# Fitting a minibinder to a VapC toxin

We start with a 65-residue helical minibinder that lays its first helix across a largely helical, arginine-rich face of its target, a VapC family toxin from a type II toxin-antitoxin system of Fodinicola.

Here is the target: MIYFDTSAIVRLVIPHDWTRSLRSYLGRLANLRWVTSVIAVVETNRALMREGATERELAIGGRYLAEFRKVGVTDEVVQSAIAIPSRTLKSLDAIHVASALEVGAEVLVTYDKTMIKAARDAGLRTASPGLDESRS

And here is the starting binder: SLSEEDKTAMRFNLAMHLRLYGFKDEGDEILELMQNGTEDELEEVVDKYMKLAEENGIEDWKDFQ

Predicted complex (target, then binder):
């Protein structure tokens, strides 16, 4: 399973600097199931509205979100999110990392640096296609 | 002229738009061939489904602004 946070989902819906690299990465992993948190439904729609998404782009966002299995914010996920030791990880980002750990995701796809660090420290692999290649 | 990365990204985007707009089996065929097909098999199917997308007004898979 591939877990996406909202920063990754938004990049599929509307073009950004890394959208092409993300699409290419996912094209090579087309056999893996897509997973996110139920909170990503809200976060993605809010983020798209803030970025000035057209009504068509918002509709595409909804269709993309329907492709994902959603992890619920259960008591186990909440307790796991609280236990993450990072002092800089925001609450909803902690729910993403905890949700990815809960489903045993093979990789967390995100562009958020604090989430990348927190996930790796917890033993979770991360991918940020395009961003990883451009760091040199 | 397109890099392999660009070509893969475009094919993925076509496949996803087909899935999202009611041509799920056709999108899935592209995705399957991207994993397990030859380049010749993939190119033939992609060309066929680019025409299908055009015929059905599915054009926004080409949006790179």
């Amino acid at each position: 399973m591939i877990y996406f946070d909202t920063s990754a989902i938004v990049r599929l819906v509307i073009p950004h600097d890394w959208t092409r690299s993300l699409r290419s990465y996912l094209g090579r992993l087309a056999n893996l199931r897509w997973v996110t948190s139920v909170i990503a439904v809200v976060e993605t729609n809010r983020a798209l509205m803030r970025e000035g998404a057209t009504e068509r782009e918002l509709a595409i966002g909804g269709r993309y979100l329907a492709e994902f299995r959603k992890v619920g914010v259960t008591d186990e996920v909440v307790q796991s999110a609280i236990a993450i030791p990072s002092r800089t990880l925001k609450s909803l980002d902690a729910i993403h990392v905890a949700s990815a750990l809960e489903v045993g995701a093979e990789v967390l796809v995100t562009y958020d640096k604090t989430m990348i660090k927190a996930a790796r420290d917890a033993g979770l692999r991360t991918a940020s296609p395009g961003l990883d290649e451009s760091r040199s | 002229s397109l890099s392999e990365e660009d070509k893969t990204a475009m094919r993925f985007n076509l496949a996803m738009h087909l899935r999202l707009y009611g041509f799920k089996d056709e999108g899935d065929e592209i995705l399957e061939l991207m994993q397990n097909g030859t380049e010749d098999e993939l190119e033939e199917v992609v060309d066929k489904y680019m025409k299908l997308a055009e015929e059905n007004g599915i054009e926004d898979w080409k949006d790179f602004q």

Every structure and every effect on binding that we discuss is computed, not measured.

Along helix 1, binder D6 forms a salt bridge with target R20, and binder A9 sits against R20, R23 and S24. Binder F12 and M16 both meet the target's W34. Farther along, binder R19 pairs with target E67, while binder L20 and Y21 lean on target R63. Helix 2 touches the target around G27 and A30, and D60 in helix 4 pairs with target R56.

Mutations are always in the binder, and each variant is compared with its parent, the best design so far.

## Helix 1 and its neighbors

We begin with A9→S + R19→E, which the calculation strongly disfavors. No reliable pose emerges, so we reason from the parent. Serine puts a hydroxyl where alanine's methyl group rests against target R20, R23 and S24. Glutamate replaces the positive partner of target E67 with a like charge. Repulsion is a plausible explanation, but we cannot separate the mutations.

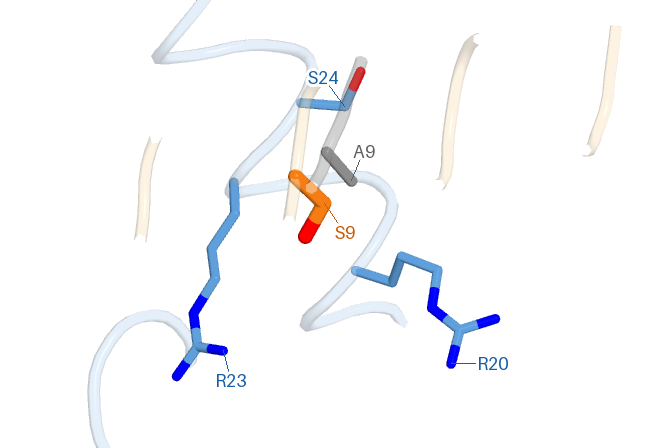
A9→S beside target R20, R23 and S24, with the old side chain gray, the new one orange and target residues blue. Each close-up shows one of several predicted models, with close polar atoms joined by dashes; the text goes by what most predictions agree on, which may be fewer bonds.

L20→N + Y21→I is a far poorer predicted binder. In the parent, L20 lies against target R63, Y64 and E67, while Y21 touches R63 and hydrogen-bonds to R56. The variant cannot be placed with confidence. Polar asparagine may be a poor substitute for leucine's hydrocarbon surface, and isoleucine lacks tyrosine's reach.

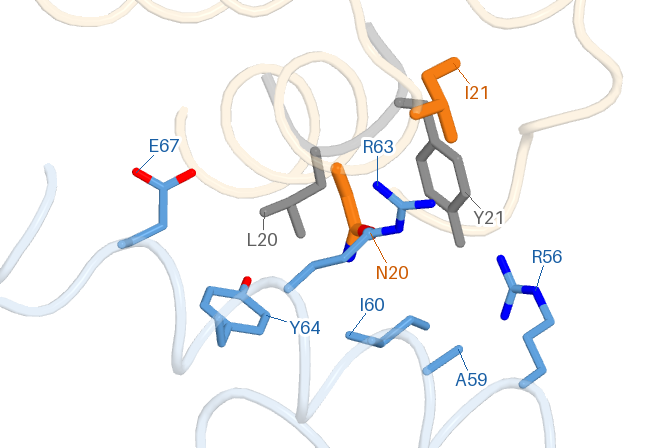
L20→N + Y21→I, with target residues including R56, R63, Y64 and E67.

Next comes T8→I + D63→N, and the calculation favors it. Threonine touches only target S24, whereas isoleucine extends to G27 and R28. Glycine leaves the target's helical backbone exposed, and a larger nonpolar side chain may cover it well. In helix 4, binder residue 63 goes from grazing target P15 and R23 to hydrogen-bonding with R23 through its backbone, as binder F64 now does too. Either mutation could be responsible, and both enter the new parent.

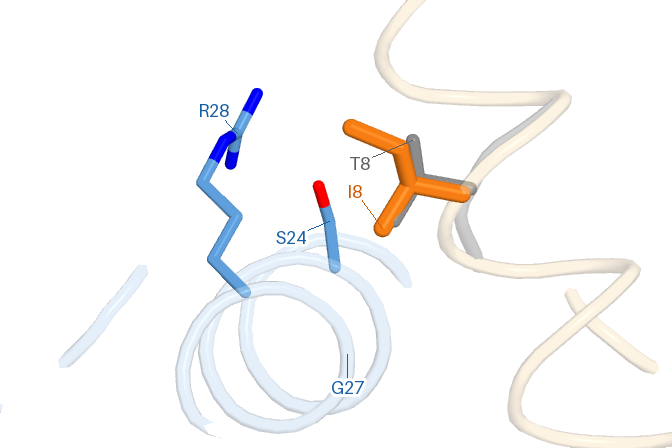
T8→I with target S24, G27 and R28.

With E5→F + I8→V, we get a poorer predicted binder. Phenylalanine lies against target R20, S21 and S24 and makes a backbone hydrogen bond to S24, but gives up glutamate's salt bridge to R20. Valine keeps isoleucine's partners with less bulk. The cost may lie in the lost charge pair, the smaller side chain, or both.

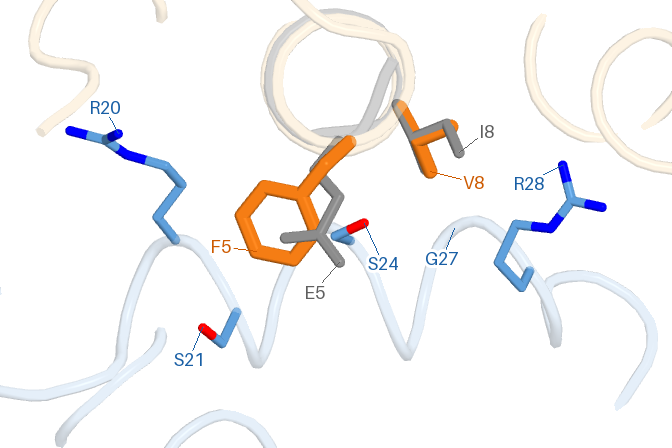
E5→F + I8→V with target R20, S21, S24, G27 and R28.

D6→E + L20→N is heavily disfavored by the calculation. There is no trustworthy pose to inspect. Glutamate preserves the charge that pairs with target R20, while asparagine again removes the leucine beside target Y64. Both variants carrying L20→N fare badly, which casts suspicion on it, although it is never tested alone.

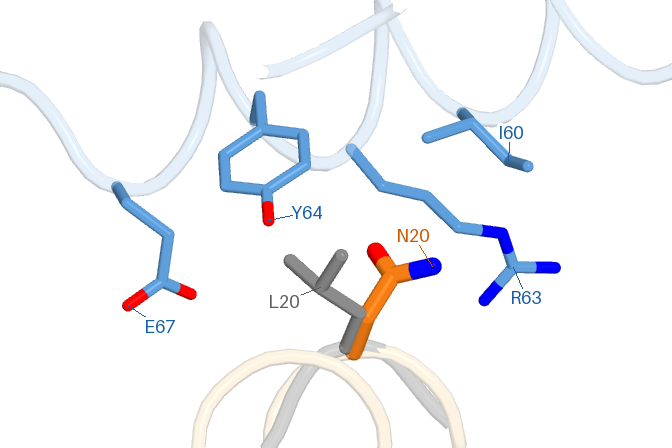
L20→N, with the variant laid onto the earlier design's pose, near target I60, R63, Y64 and E67.

Now take E5→N + Y21→F, a better predicted binder. Residue 5 trades its salt bridge with target R20 for a hydrogen bond to R28. Tyrosine 21, which in this parent only rests on target R63, becomes a ring that also meets R56 and I60. Dropping the hydroxyl may help it settle against isoleucine and the arginines' hydrocarbon stems. Binder N63 and F64 lose their backbone bonds to target R23, yet the pair carries forward.

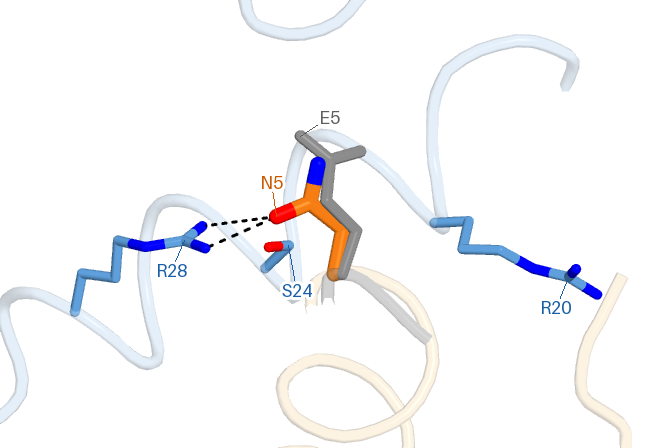
E5→N with target R20, S24 and R28.

## Helix 2, the tail and the adjoining surface

The calculation disfavors I8→P + M34→K. Proline keeps target G27 and R28 but loses S24. Lysine retains methionine's contact with target G27 and adds hydrogen bonds to N31 and the backbone of L26 and L29. Why might that be insufficient? Proline lacks a backbone amide hydrogen and may disturb helix 1, while exposed hydrogen bonds must compete with water.

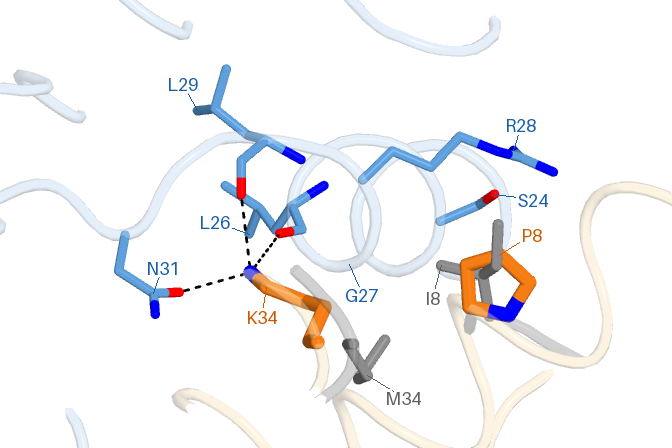
I8→P + M34→K with target S24, L26, G27, R28, L29 and N31.

D6→Q + F64→N leaves predicted binding about the same. Glutamine touches target R20 without aspartate's salt bridge. In the tail, F64 rests on R20 and bonds to it through the backbone, whereas asparagine only brushes the target. Those interactions appear dispensable here, but with no gain we keep the parent.

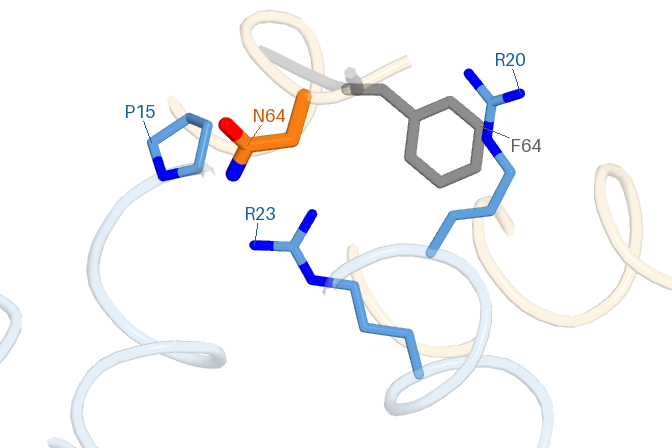
F64→N near target P15, R20 and R23.

N13→E + F64→Q comes out as a poorer predicted binder. Residue 13 exchanges a hydrogen bond with target R23 for a salt bridge. Glutamine 64 keeps the backbone bond to target R20 and shifts its packing to R23, adding a hydrogen bond there. These contacts look attractive and do not explain the result.

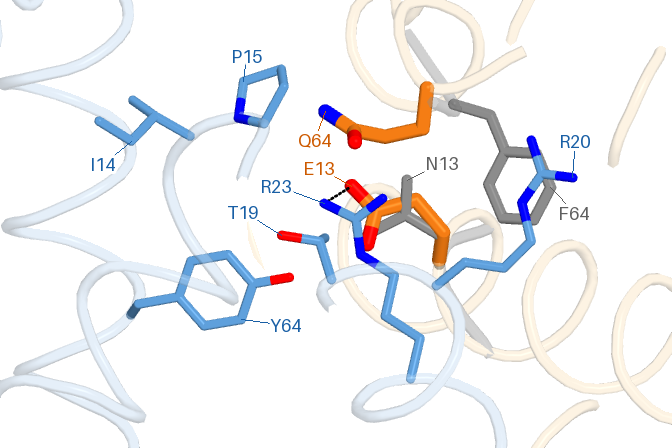
N13→E + F64→Q, with target residues including P15, R20, R23 and Y64.

For L31→F + Q65→H, the calculation has no real preference. Phenylalanine sits on target A30 just as leucine does, so the ring finds no new partner. Binder residue 65, previously without a lasting contact, gains a backbone hydrogen bond to target R20. The parent stays.

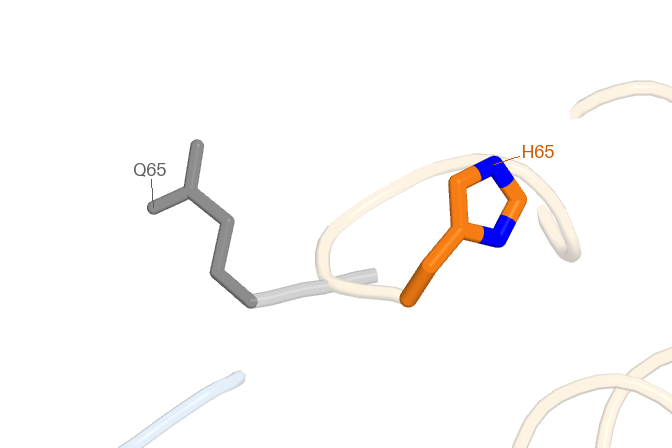
Q65→H, with the old binder laid onto the new pose and no target residue close enough to draw.

N5→E + E43→Q is roughly level with the parent in predicted binding and is not kept. The restored glutamate touches target S24 in place of the hydrogen bond to R28, and residue 43, in helix 3, has no persistent contact either way. This hints that Y21→F mattered more than E5→N earlier, although E43→Q clouds the comparison.

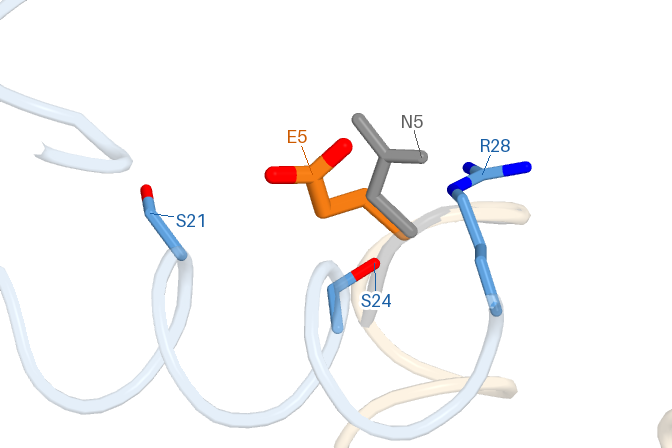
N5→E with target S21, S24 and R28.

N13→D + L31→W makes a much poorer predicted binder. Aspartate forms a salt bridge with target R23 where asparagine had a hydrogen bond, and tryptophan stays on target A30, so the contacts offer no clear cause. Still, both variants with an acid at position 13 lose ground. Perhaps stripping water from that charge costs more than the pairing returns, though tryptophan's bulk may also contribute.

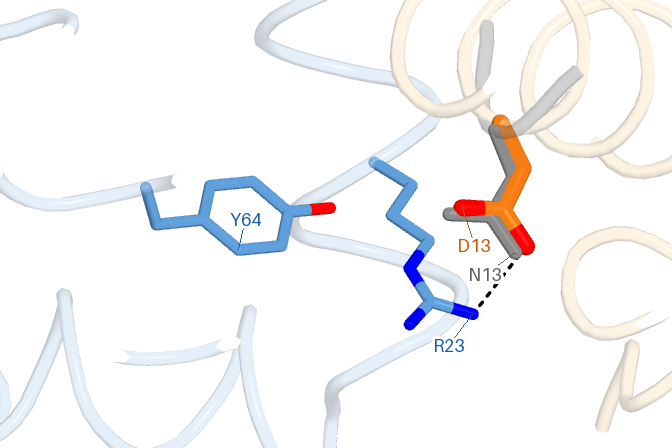
N13→D with target R23 and Y64.

## The ends of helix 1 and of the chain

L20→I + F64→W is favored by the calculation. Isoleucine preserves leucine's contacts with target R63, Y64 and E67, including the backbone bond to R63, and keeps the site nonpolar. With tryptophan, the backbone bond from residue 64 moves from target R20 to R23. Binder N63 gains its own backbone bond to R23 and settles against target P15. The rearranged tail may explain the gain, but so may isoleucine's shape. This becomes the parent.

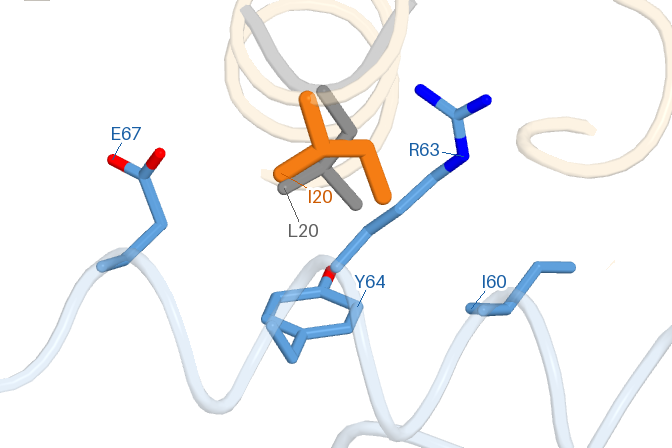
L20→I with target I60, R63, Y64 and E67.

After S1→P + D40→E, the prediction is essentially unchanged. Neither the binder's first residue nor position 40 in helix 3 holds a contact with the target, before or after, which fits the neutral result. We keep neither mutation.

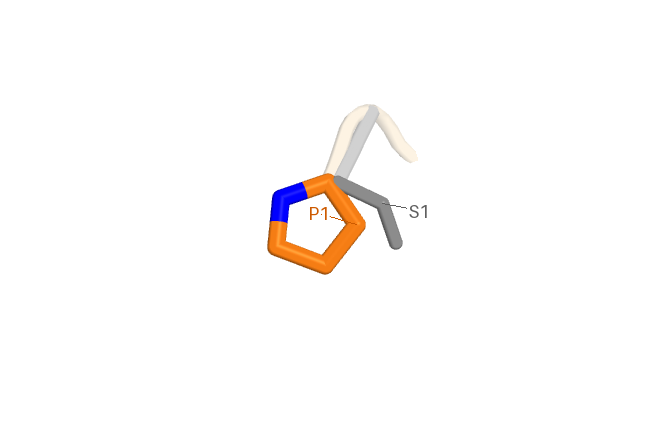
S1→P, with no target residue near enough to be drawn.

## Along the target from R20 to N31

D6→E + I8→G is disfavored in the calculation. Glutamate maintains the salt bridge to target R20, but glycine gives up isoleucine's packing on S24, G27 and R28 and scarcely reaches the target. Binder N5 also switches from target R28 to S24, and binder A9 loses R23. Lost packing and glycine's weak helix preference seem the likelier causes.

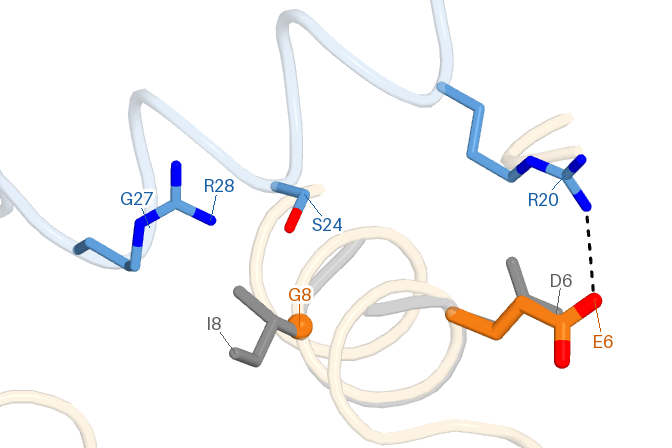
D6→E + I8→G with target R20, S24, G27 and R28.

With A9→W + N63→V, predicted binding is far poorer. No dependable pose is found. Tryptophan probably cannot fit where alanine nestles among target R20, R23 and S24, and valine cannot make asparagine's side-chain hydrogen bond to R23. Either could contribute.

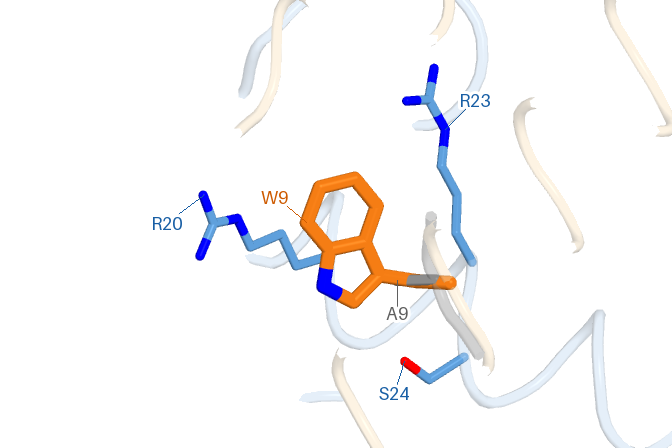
A9→W with target R20, R23 and S24.

M34→Y + Q35→Y yields a poorer predicted binder. In the parent, these helix 2 residues meet target G27 and A30. Tyrosine 34 instead touches and hydrogen-bonds to target R28, while tyrosine 35 lies on L29 and N31, bonding to N31 and the backbone of R28 and L29. The new contacts alone do not account for the decline, and the parent stands.

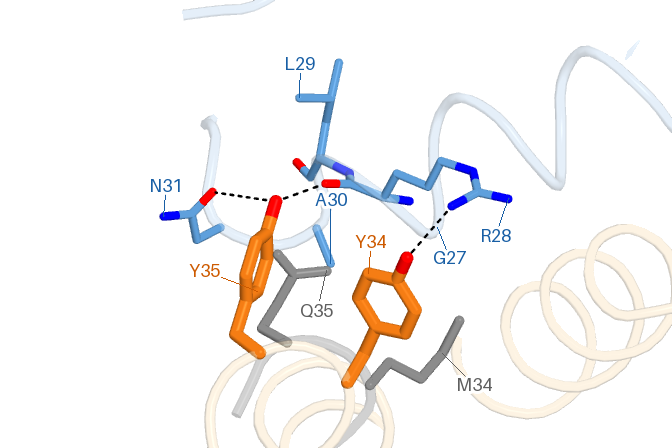
M34→Y + Q35→Y with target G27, R28, L29, A30 and N31.

## The whole interface

The best design overall carries E5→N + T8→I + L20→I + Y21→F + D63→N + F64→W. It is a far better predicted binder than the start, and its interface is modelled with confidence.

Its sequence is: SLSENDKIAMRFNLAMHLRIFGFKDEGDEILELMQNGTEDELEEVVDKYMKLAEENGIEDWKNWQ

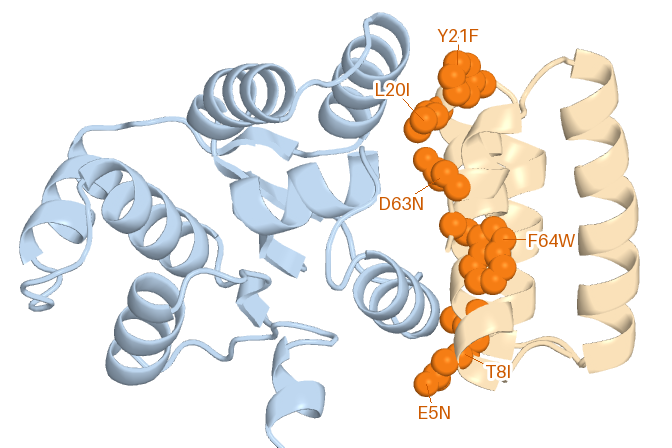
The final complex, with the target pale blue, the binder pale orange and side chains that differ from the start as orange spheres.

So what does this target want? The predictions favor a nonpolar ridge on binder helix 1: isoleucine at 8 over target G27, a small alanine at 9, isoleucine or leucine at 20 against target Y64, and phenylalanine at 21 beside target I60. Binder F12 and M16 cover target W34, although neither is ever varied.

Around that ridge, the favored design keeps neutral N13 against target R23, positive R19 against target E67, and D6 and D60 paired with target arginines. Binder N63 and W64 engage target R23 through their backbones. Because the mutations come in pairs, each individual preference remains an inference.

The predictions argue against glycine or proline at binder position 8, bulk at 9, acids at 13 or 19, asparagine at 20, and paired tyrosines at 34 and 35. Even on this arginine-rich face, they tend to favor well-fitted nonpolar side chains over added negative charge.